Engineer: A lysine juts from a helix at the site we are considering on a putative C-type lectin domain family 4 member G from Penaeus.

The target sequence is: MRLTERPVLLDGLLSPPACSSPFAAIPMLEDLGCLYRSPTARNWNASREDCYRYGADLFVASTPEQFHVLKNHYYTANLRNVKWVGVIARNWLDGRLAVDVWNSGEPNGANDGTMCGVMVPSYLMDDRPCSNSYEYVCQANQTTT

The starting minibinder is: SLEERIERYLKQMSLEELKEYFDKMITYLVERFKEDPEEFFKNPSYYRFDFEMLKALKKEIAKKLEEQR

The two are predicted to dock like this:
Amino acid sequence: MRLTERPVLLDGLLSPPACSSPFAAIPMLEDLGCLYRSPTARNWNASREDCYRYGADLFVASTPEQFHVLKNHYYTANLRNVKWVGVIARNWLDGRLAVDVWNSGEPNGANDGTMCGVMVPSYLMDDRPCSNSYEYVCQANQTTT
Amino acid sequence: SLEERIERYLKQMSLEELKEYFDKMITYLVERFKEDPEEFFKNPSYYRFDFEMLKALKKEIAKKLEEQR
């Protein structure tokens, strides 16, 4: 009686549901998953905790291209306020060093763990004190669980 | 592929929406060039999505103009 296989029915019969509110997938950029841009500013840690409430975390780009396409999307959508992403101490939250995403001359902050990454839609990434308050981007695959 | 996803997205847009998006993309690239011209030459891969989008926009706009009398 090893028929604990309910996932097969979902895979074979119906497309998974879209993202759960307030998250949405961006057309053309579905590989970024479900994204939520918070309209409220919080410091980096509080922003991360808010993403956790939705079962998500701050945005992590799997490749530099993902960062560039997302920032361009926000620029063209007139959502140009700076936004926290999942970078702290120059590393993405998955442990990879953030490369090929920085504004010219960045990161230029102290390399002591107090600096976090902000997406600047008009430019690229900047590092700023994690204690500053900015809007932020949460990333999830909420349709999967 | 990225190109196929872009094409599906743009086919759903009206001519006016396509023109507006094209203008926004050009404005963005002009501002990036003004702020840091050297980056365009040192790191062209940063702008691959932008150029693919511009190519697709030009193509779809031309197509919709041909459909219009």
């Amino acid at each position: 009686m090893r028929l604990t296989e309910r996932p097969v029915l979902l895979d074979g019969l119906l497309s998974p549901p879209a993202c759960s509110s307030p998250f949405a997938a961006i057309p053309m950029l579905e590989d970024l998953g479900c994204l939520y841009r918070s309209p409220t500013a919080r410091n980096w840690n509080a922003s991360r905790e808010d993403c956790y409430r939705y079962g998500a975390d701050l945005f992590v780009a799997s490749t530099p291209e993902q960062f560039h396409v997302l920032k361009n999307h926000y620029y063209t959508a007139n959502l140009r306020n700076v936004k926290w992403v999942g970078v702290i101490a120059r590393n993405w939250l998955d442990g990879r060093l953030a490369v090929d995403v920085w504004n010219s001359g960045e990161p230029n902050g102290a390399n002591d763990g107090t600096m976090c990454g902000v997406m600047v839609p008009s430019y690229l990434m900047d590092d700023r004190p994690c204690s500053n308050s900015y809007e932020y981007v949460c990333q999830a695959n909420q349709t999967t669980t | 592929s990225l190109e196929e996803r872009i094409e599906r997205y743009l086919k759903q847009m009206s001519l006016e929406e396509l023109k507006e998006y094209f203008d926004k993309m050009i404005t963005y690239l002009v501002e990036r060039f003004k702020e840091d011209p050297e980056e365009f030459f040192k790191n062209p891969s940063y702008y691959r999505f932008d150029f693919e989008m511009l190519k697709a926009l030009k193509k779809e706009i031309a197509k919709k103009l041909e459909e219009q009398r």

Analyst: Every structure and every change in binding here is predicted rather than measured.

Engineer: Does swapping the binder's Y to F at position 9, E to K at 35 and Y to L at 46 reduce affinity?

Analyst: The start has no reliable pose, so the old contacts are unknown. Predicted affinity rises greatly, making this the baseline. F9 rests against target P27 and M28, K35 against Y123, and L46 against S104 and L124. Nonpolar packing probably helps, though no swap can be credited alone.

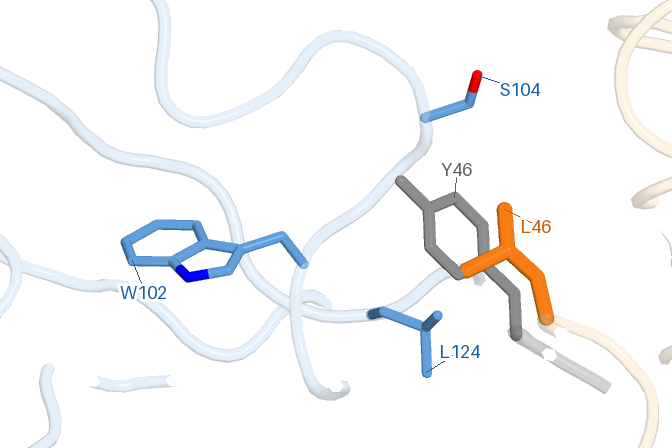
Y to L at position 46 near target W102, S104 and L124, with the old side chain gray, the new orange and target residues blue. Here and below, any dashes link polar atoms that lie close in one sampled model; the text goes by what most predictions agree on, which may be fewer bonds.

Engineer: Does T to D at position 27 with E to D at 31 bring stronger binding?

Analyst: T27 grazes target Y75, and E31 hydrogen-bonds to it. Predicted binding roughly matches the baseline, which stays. Both contacts persist, and binder R32 gains a hydrogen bond to target N103. The shorter acid apparently still reaches.

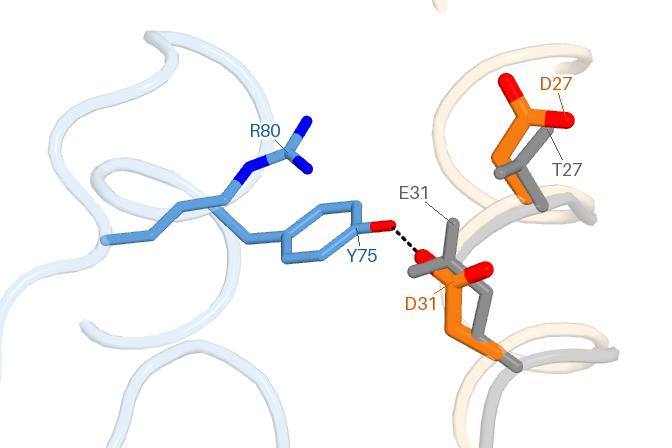
The aspartate swaps at positions 27 and 31 near target Y75 and R80.

Engineer: What happens with E to D at position 31 and R to M at 32?

Analyst: E31 bonds to target Y75, while R32 lies against Y123 and L124. Predicted binding gets much weaker, with no dependable pose. Since the aspartate was just tolerated, losing arginine is the likelier cause.

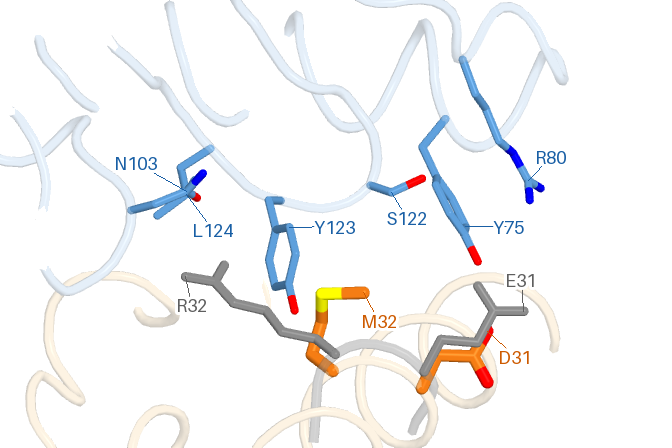
The swaps at positions 31 and 32 near target Y75, Y123 and L124.

Engineer: How does T to D at position 27 alone affect recognition?

Analyst: T27 only brushes target Y75. Modelled recognition looks essentially the same, so the baseline stands. D27 brushes it too, suggesting a peripheral position.

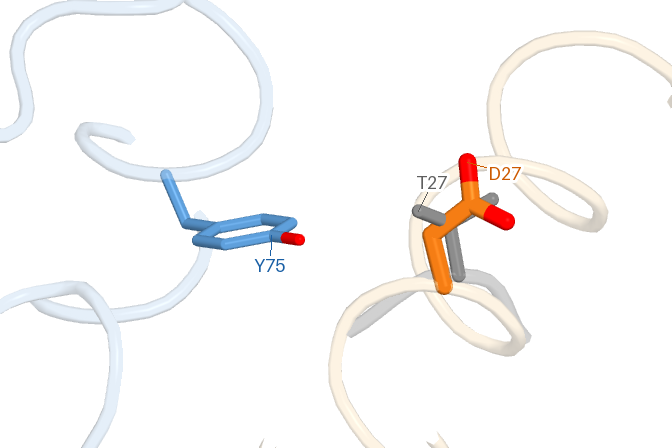
T to D at position 27 beside target Y75.

Engineer: Does E to K at position 17 with Y to L at 28 reduce affinity?

Analyst: E17 has no lasting contact. Y28 lies against target K71, Y75 and S122, hydrogen-bonding to K71 and the Y123 backbone. Predicted affinity stays about level, and the baseline holds. K17 remains free, while L28 retains packing on Y75 and S122. The binder's E31 also loses its bond, and L46 leaves target S104. The contacts don't explain why these losses cost so little.

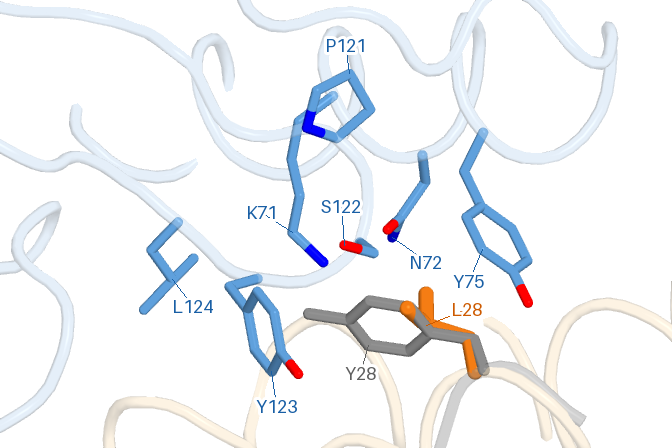
Y to L at position 28 among target K71, Y75, S122 and Y123.

Engineer: Is binding stronger with R to K at position 5, E to D at 31 and K to A at 35?

Analyst: R5 packs against target M28 and D31, bonding to the former's backbone and salt-bridging the latter. Binder E31 and K35 meet target Y75 and Y123, respectively. Predicted binding weakens sharply, leaving no reliable pose. Alanine may be too short to cover Y123, but the swaps aren't separated.

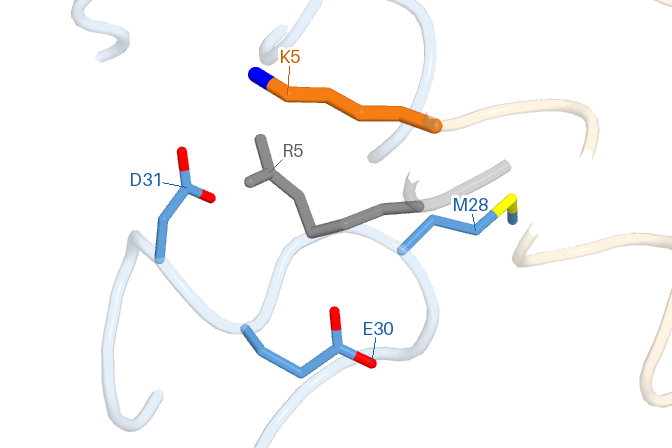
R to K at position 5 near target M28, E30 and D31.

Engineer: What happens if we go with M to D at position 13 and R to N at 48?

Analyst: M13, in a loop, makes no steady contact, and R48 skims target E65. Predicted binding gets far weaker, and the pose becomes uncertain. Such sparse contacts don't explain it, though the added acid could disturb the binder's fold.

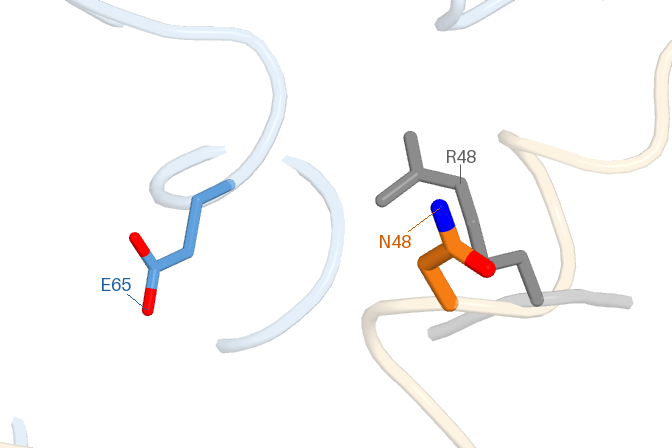
R to N at position 48 near target E65.

Engineer: Can you explain how I to W at position 6 with D to A at 50 affects recognition?

Analyst: I6 sits against target M28, while D50 salt-bridges K71 and hydrogen-bonds to N72. Modelled recognition suffers badly, and the binder docks differently. W6 meets target V69, N72 and H73, and A50 holds nothing steadily. Added bulk, the lost charge pair, or both could be responsible.

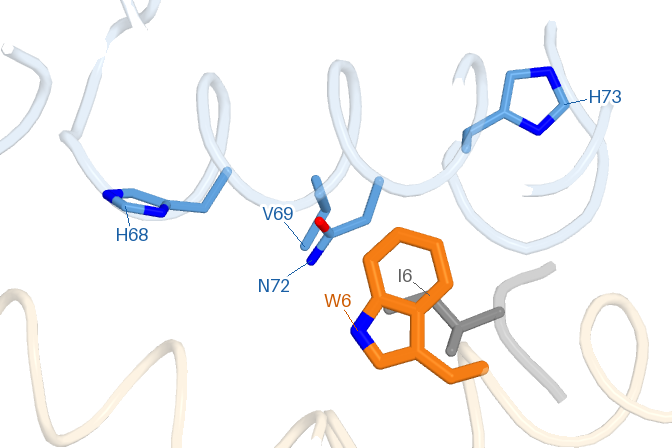
I to W at position 6 near target V69, N72 and H73.

Engineer: Does affinity fall with I to M at position 6, E to I at 31 and F to V at 49?

Analyst: I6 touches target M28, E31 bonds to Y75, and F49 covers E65, H68 and V69. Yes, predicted affinity falls steeply, with no trustworthy pose. Isoleucine cannot make that hydrogen bond, but any of these swaps might contribute.

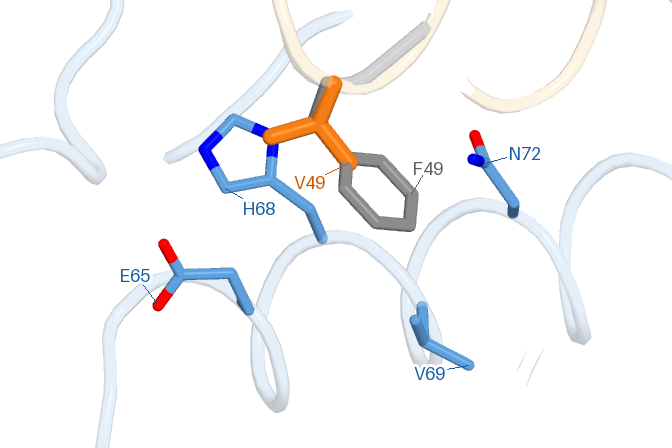
F to V at position 49 near target E65, H68 and V69.

Engineer: Does K to T at position 24 strengthen binding?

Analyst: K24 lies along target T76 and hydrogen-bonds to its backbone. No, predicted binding weakens greatly, and no clear pose emerges. Threonine probably lacks the reach.

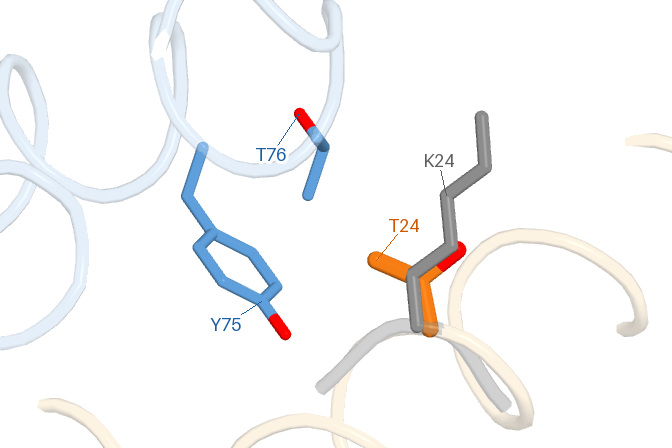
K to T at position 24 near target Y75 and T76.

Engineer: What happens with L to V at position 46?

Analyst: L46 nestles against target S104 and L124. Predicted binding gets much weaker, without a settled pose. Valine may be too short, or its branching near the backbone may suit the helix poorly.

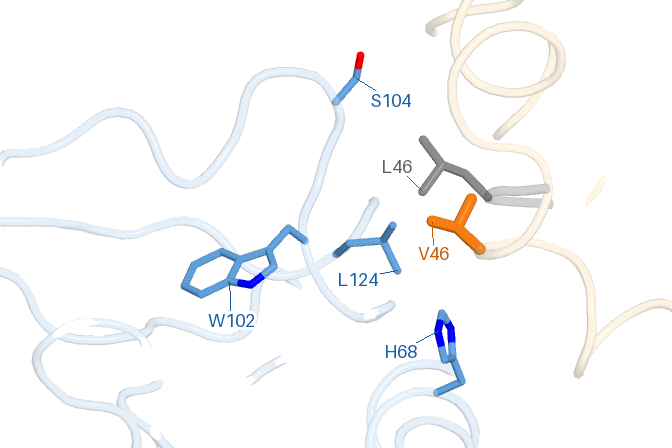
L to V at position 46 near target W102, S104 and L124.

Engineer: How is recognition affected by L to I at position 46?

Analyst: The same leucine contacts are at stake. Modelled recognition again suffers heavily, with no reliable pose. Isoleucine matches leucine in size but branches like valine, so shape appears to matter.

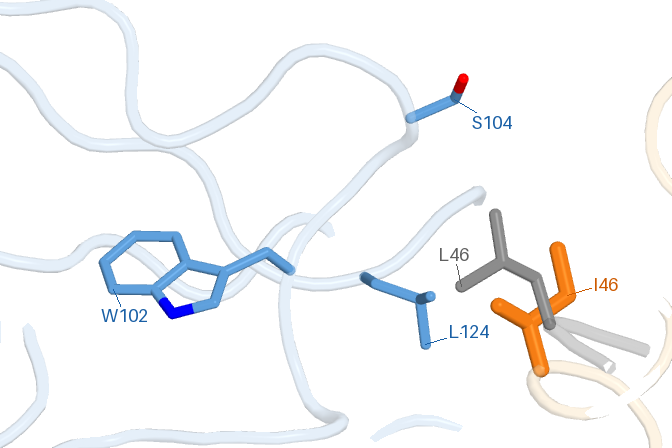
L to I at position 46 near target W102, S104 and L124.

Engineer: Do R to K at position 5, F to L at 9 and L to Y at 46 reduce affinity?

Analyst: R5 engages target M28 and D31, F9 covers P27 and M28, and L46 meets S104 and L124. Yes, predicted affinity drops greatly, leaving the pose unresolved. Restoring the starting tyrosine is suspect given how selective position 46 seems, but the other swaps may share the blame.

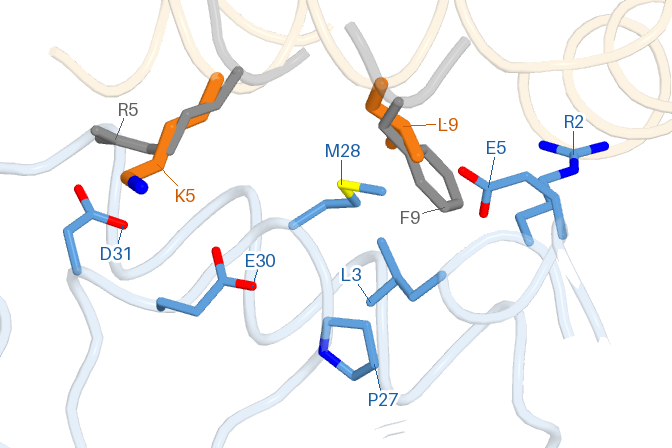
The swaps at positions 5 and 9 near target P27, M28 and D31.

Engineer: Does L to V at position 29 with F to V at 49 bring stronger binding?

Analyst: L29 has no steady target contact, and F49 covers target E65, H68 and V69. Yes, stronger binding is predicted, and this becomes the baseline. V29 stays clear of the target, while V49 keeps E65 and H68. Binder M25 gains target T76, R48 settles against E65, and L46 trades S104 for D100. Smaller side chains may let the helices reseat, though neither swap is isolated.

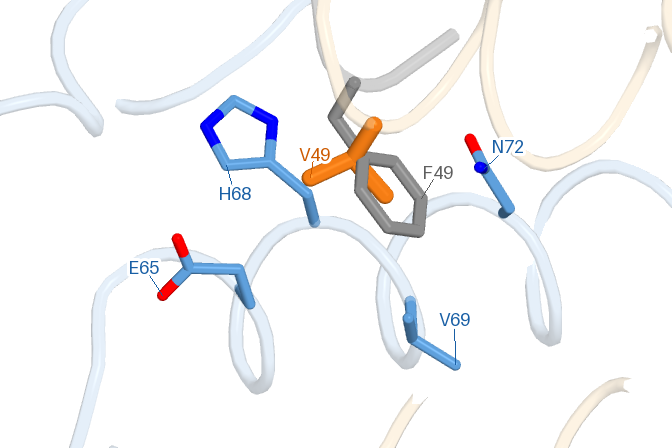
F to V at position 49 beside target E65, H68 and V69.

Engineer: What happens with R to N at positions 5 and 32, plus V to Q at 49?

Analyst: R5 now packs against target M28 and D31 and salt-bridges E30. R32 lies against target Y123 and L124, near the like-charged K71, and V49 touches E65 and H68. Predicted binding gets far weaker, with no dependable pose. Lost reach, charge or nonpolar packing could each matter.

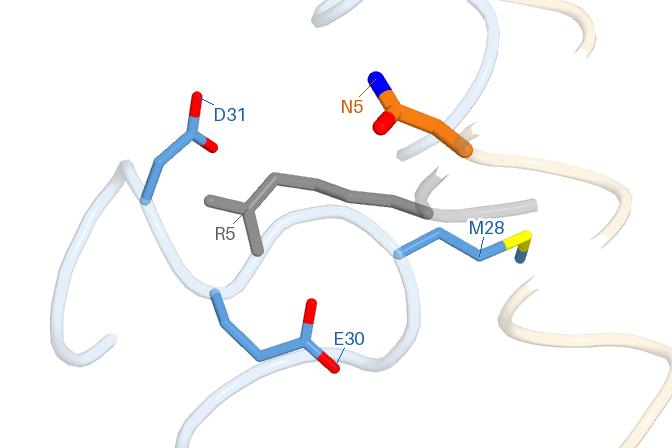
R to N at position 5 near target M28, E30 and D31.

Engineer: What does R to K at position 5 alone do to recognition?

Analyst: R5 has those same contacts with target M28, E30 and D31. Modelled recognition improves, giving a new baseline. K5 keeps M28 and salt-bridges D31. Binder D36 gains a hydrogen bond to target S104, while E39 loses its bond to that residue's backbone and L2 leaves V69. Lysine may fit this acidic patch better. The earlier variants containing it probably suffered from their other swaps, although their baseline differed.

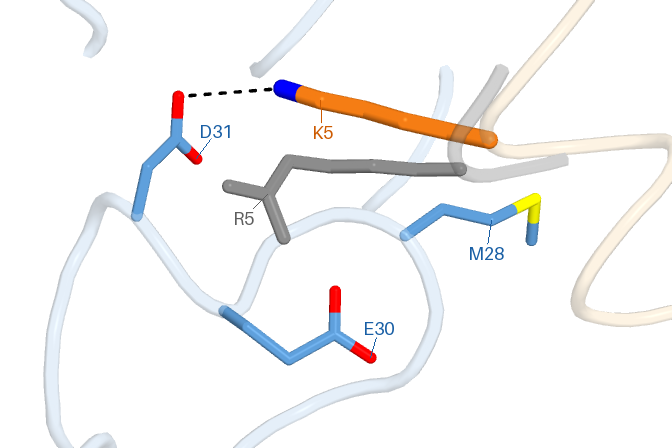
R to K at position 5 beside target M28, E30 and D31.

Engineer: Do L to E at position 2, F to R at 9 and E to Q at 39 reduce affinity?

Analyst: L2 touches target E65, F9 covers P27 and M28, and E39 rests on S104. Yes, predicted affinity falls sharply, with no credible pose. An acid facing E65 or a charge against nonpolar residues could each be costly.

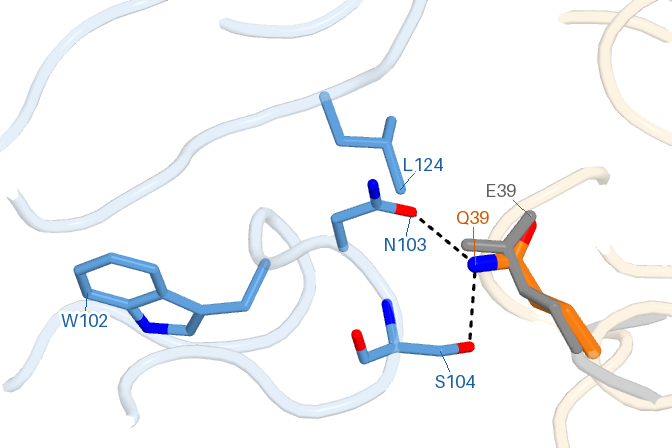
E to Q at position 39 near target N103 and S104.

Engineer: Which design comes out best?

Analyst: The one carrying K5, F9, V29, K35, L46 and V49, predicted to bind far better than the start, with a confident interface.

Its sequence is: SLEEKIERFLKQMSLEELKEYFDKMITYVVERFKKDPEEFFKNPSLYRVDFEMLKALKKEIAKKLEEQR

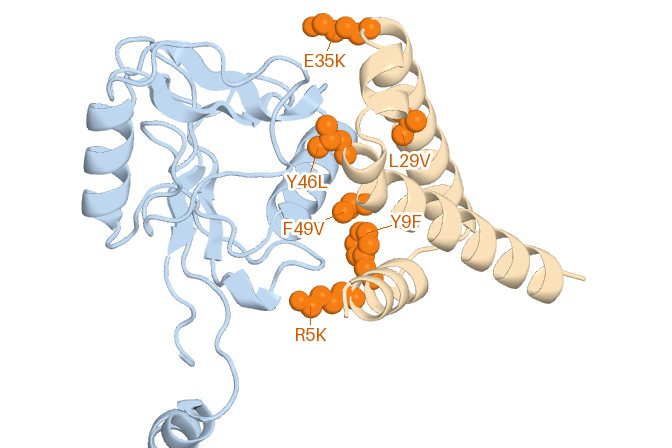
The final complex, with the target pale blue, the binder pale orange and side chains differing from the start as orange spheres.

Engineer: So what does this target want?

Analyst: The predictions favor nonpolar cover for target P27 and M28, supplied by binder I6, F9 and M53, with K5 pairing with target D31. They favor a long lysine at binder position 24 reaching target T76, and leucine at 46 against target L124. The evidence is less direct for long, basic R32 and K35 along target Y123, acidic D50 opposite target K71, and compact V49 beside target H68, with binder R48 pairing with E65. Binder positions 17, 27 and 28 appear more forgiving. Avoid valine or isoleucine at 46 and threonine at 24, and be wary of bulk at 6, charge at 9, or removing the charges at 32 and 50.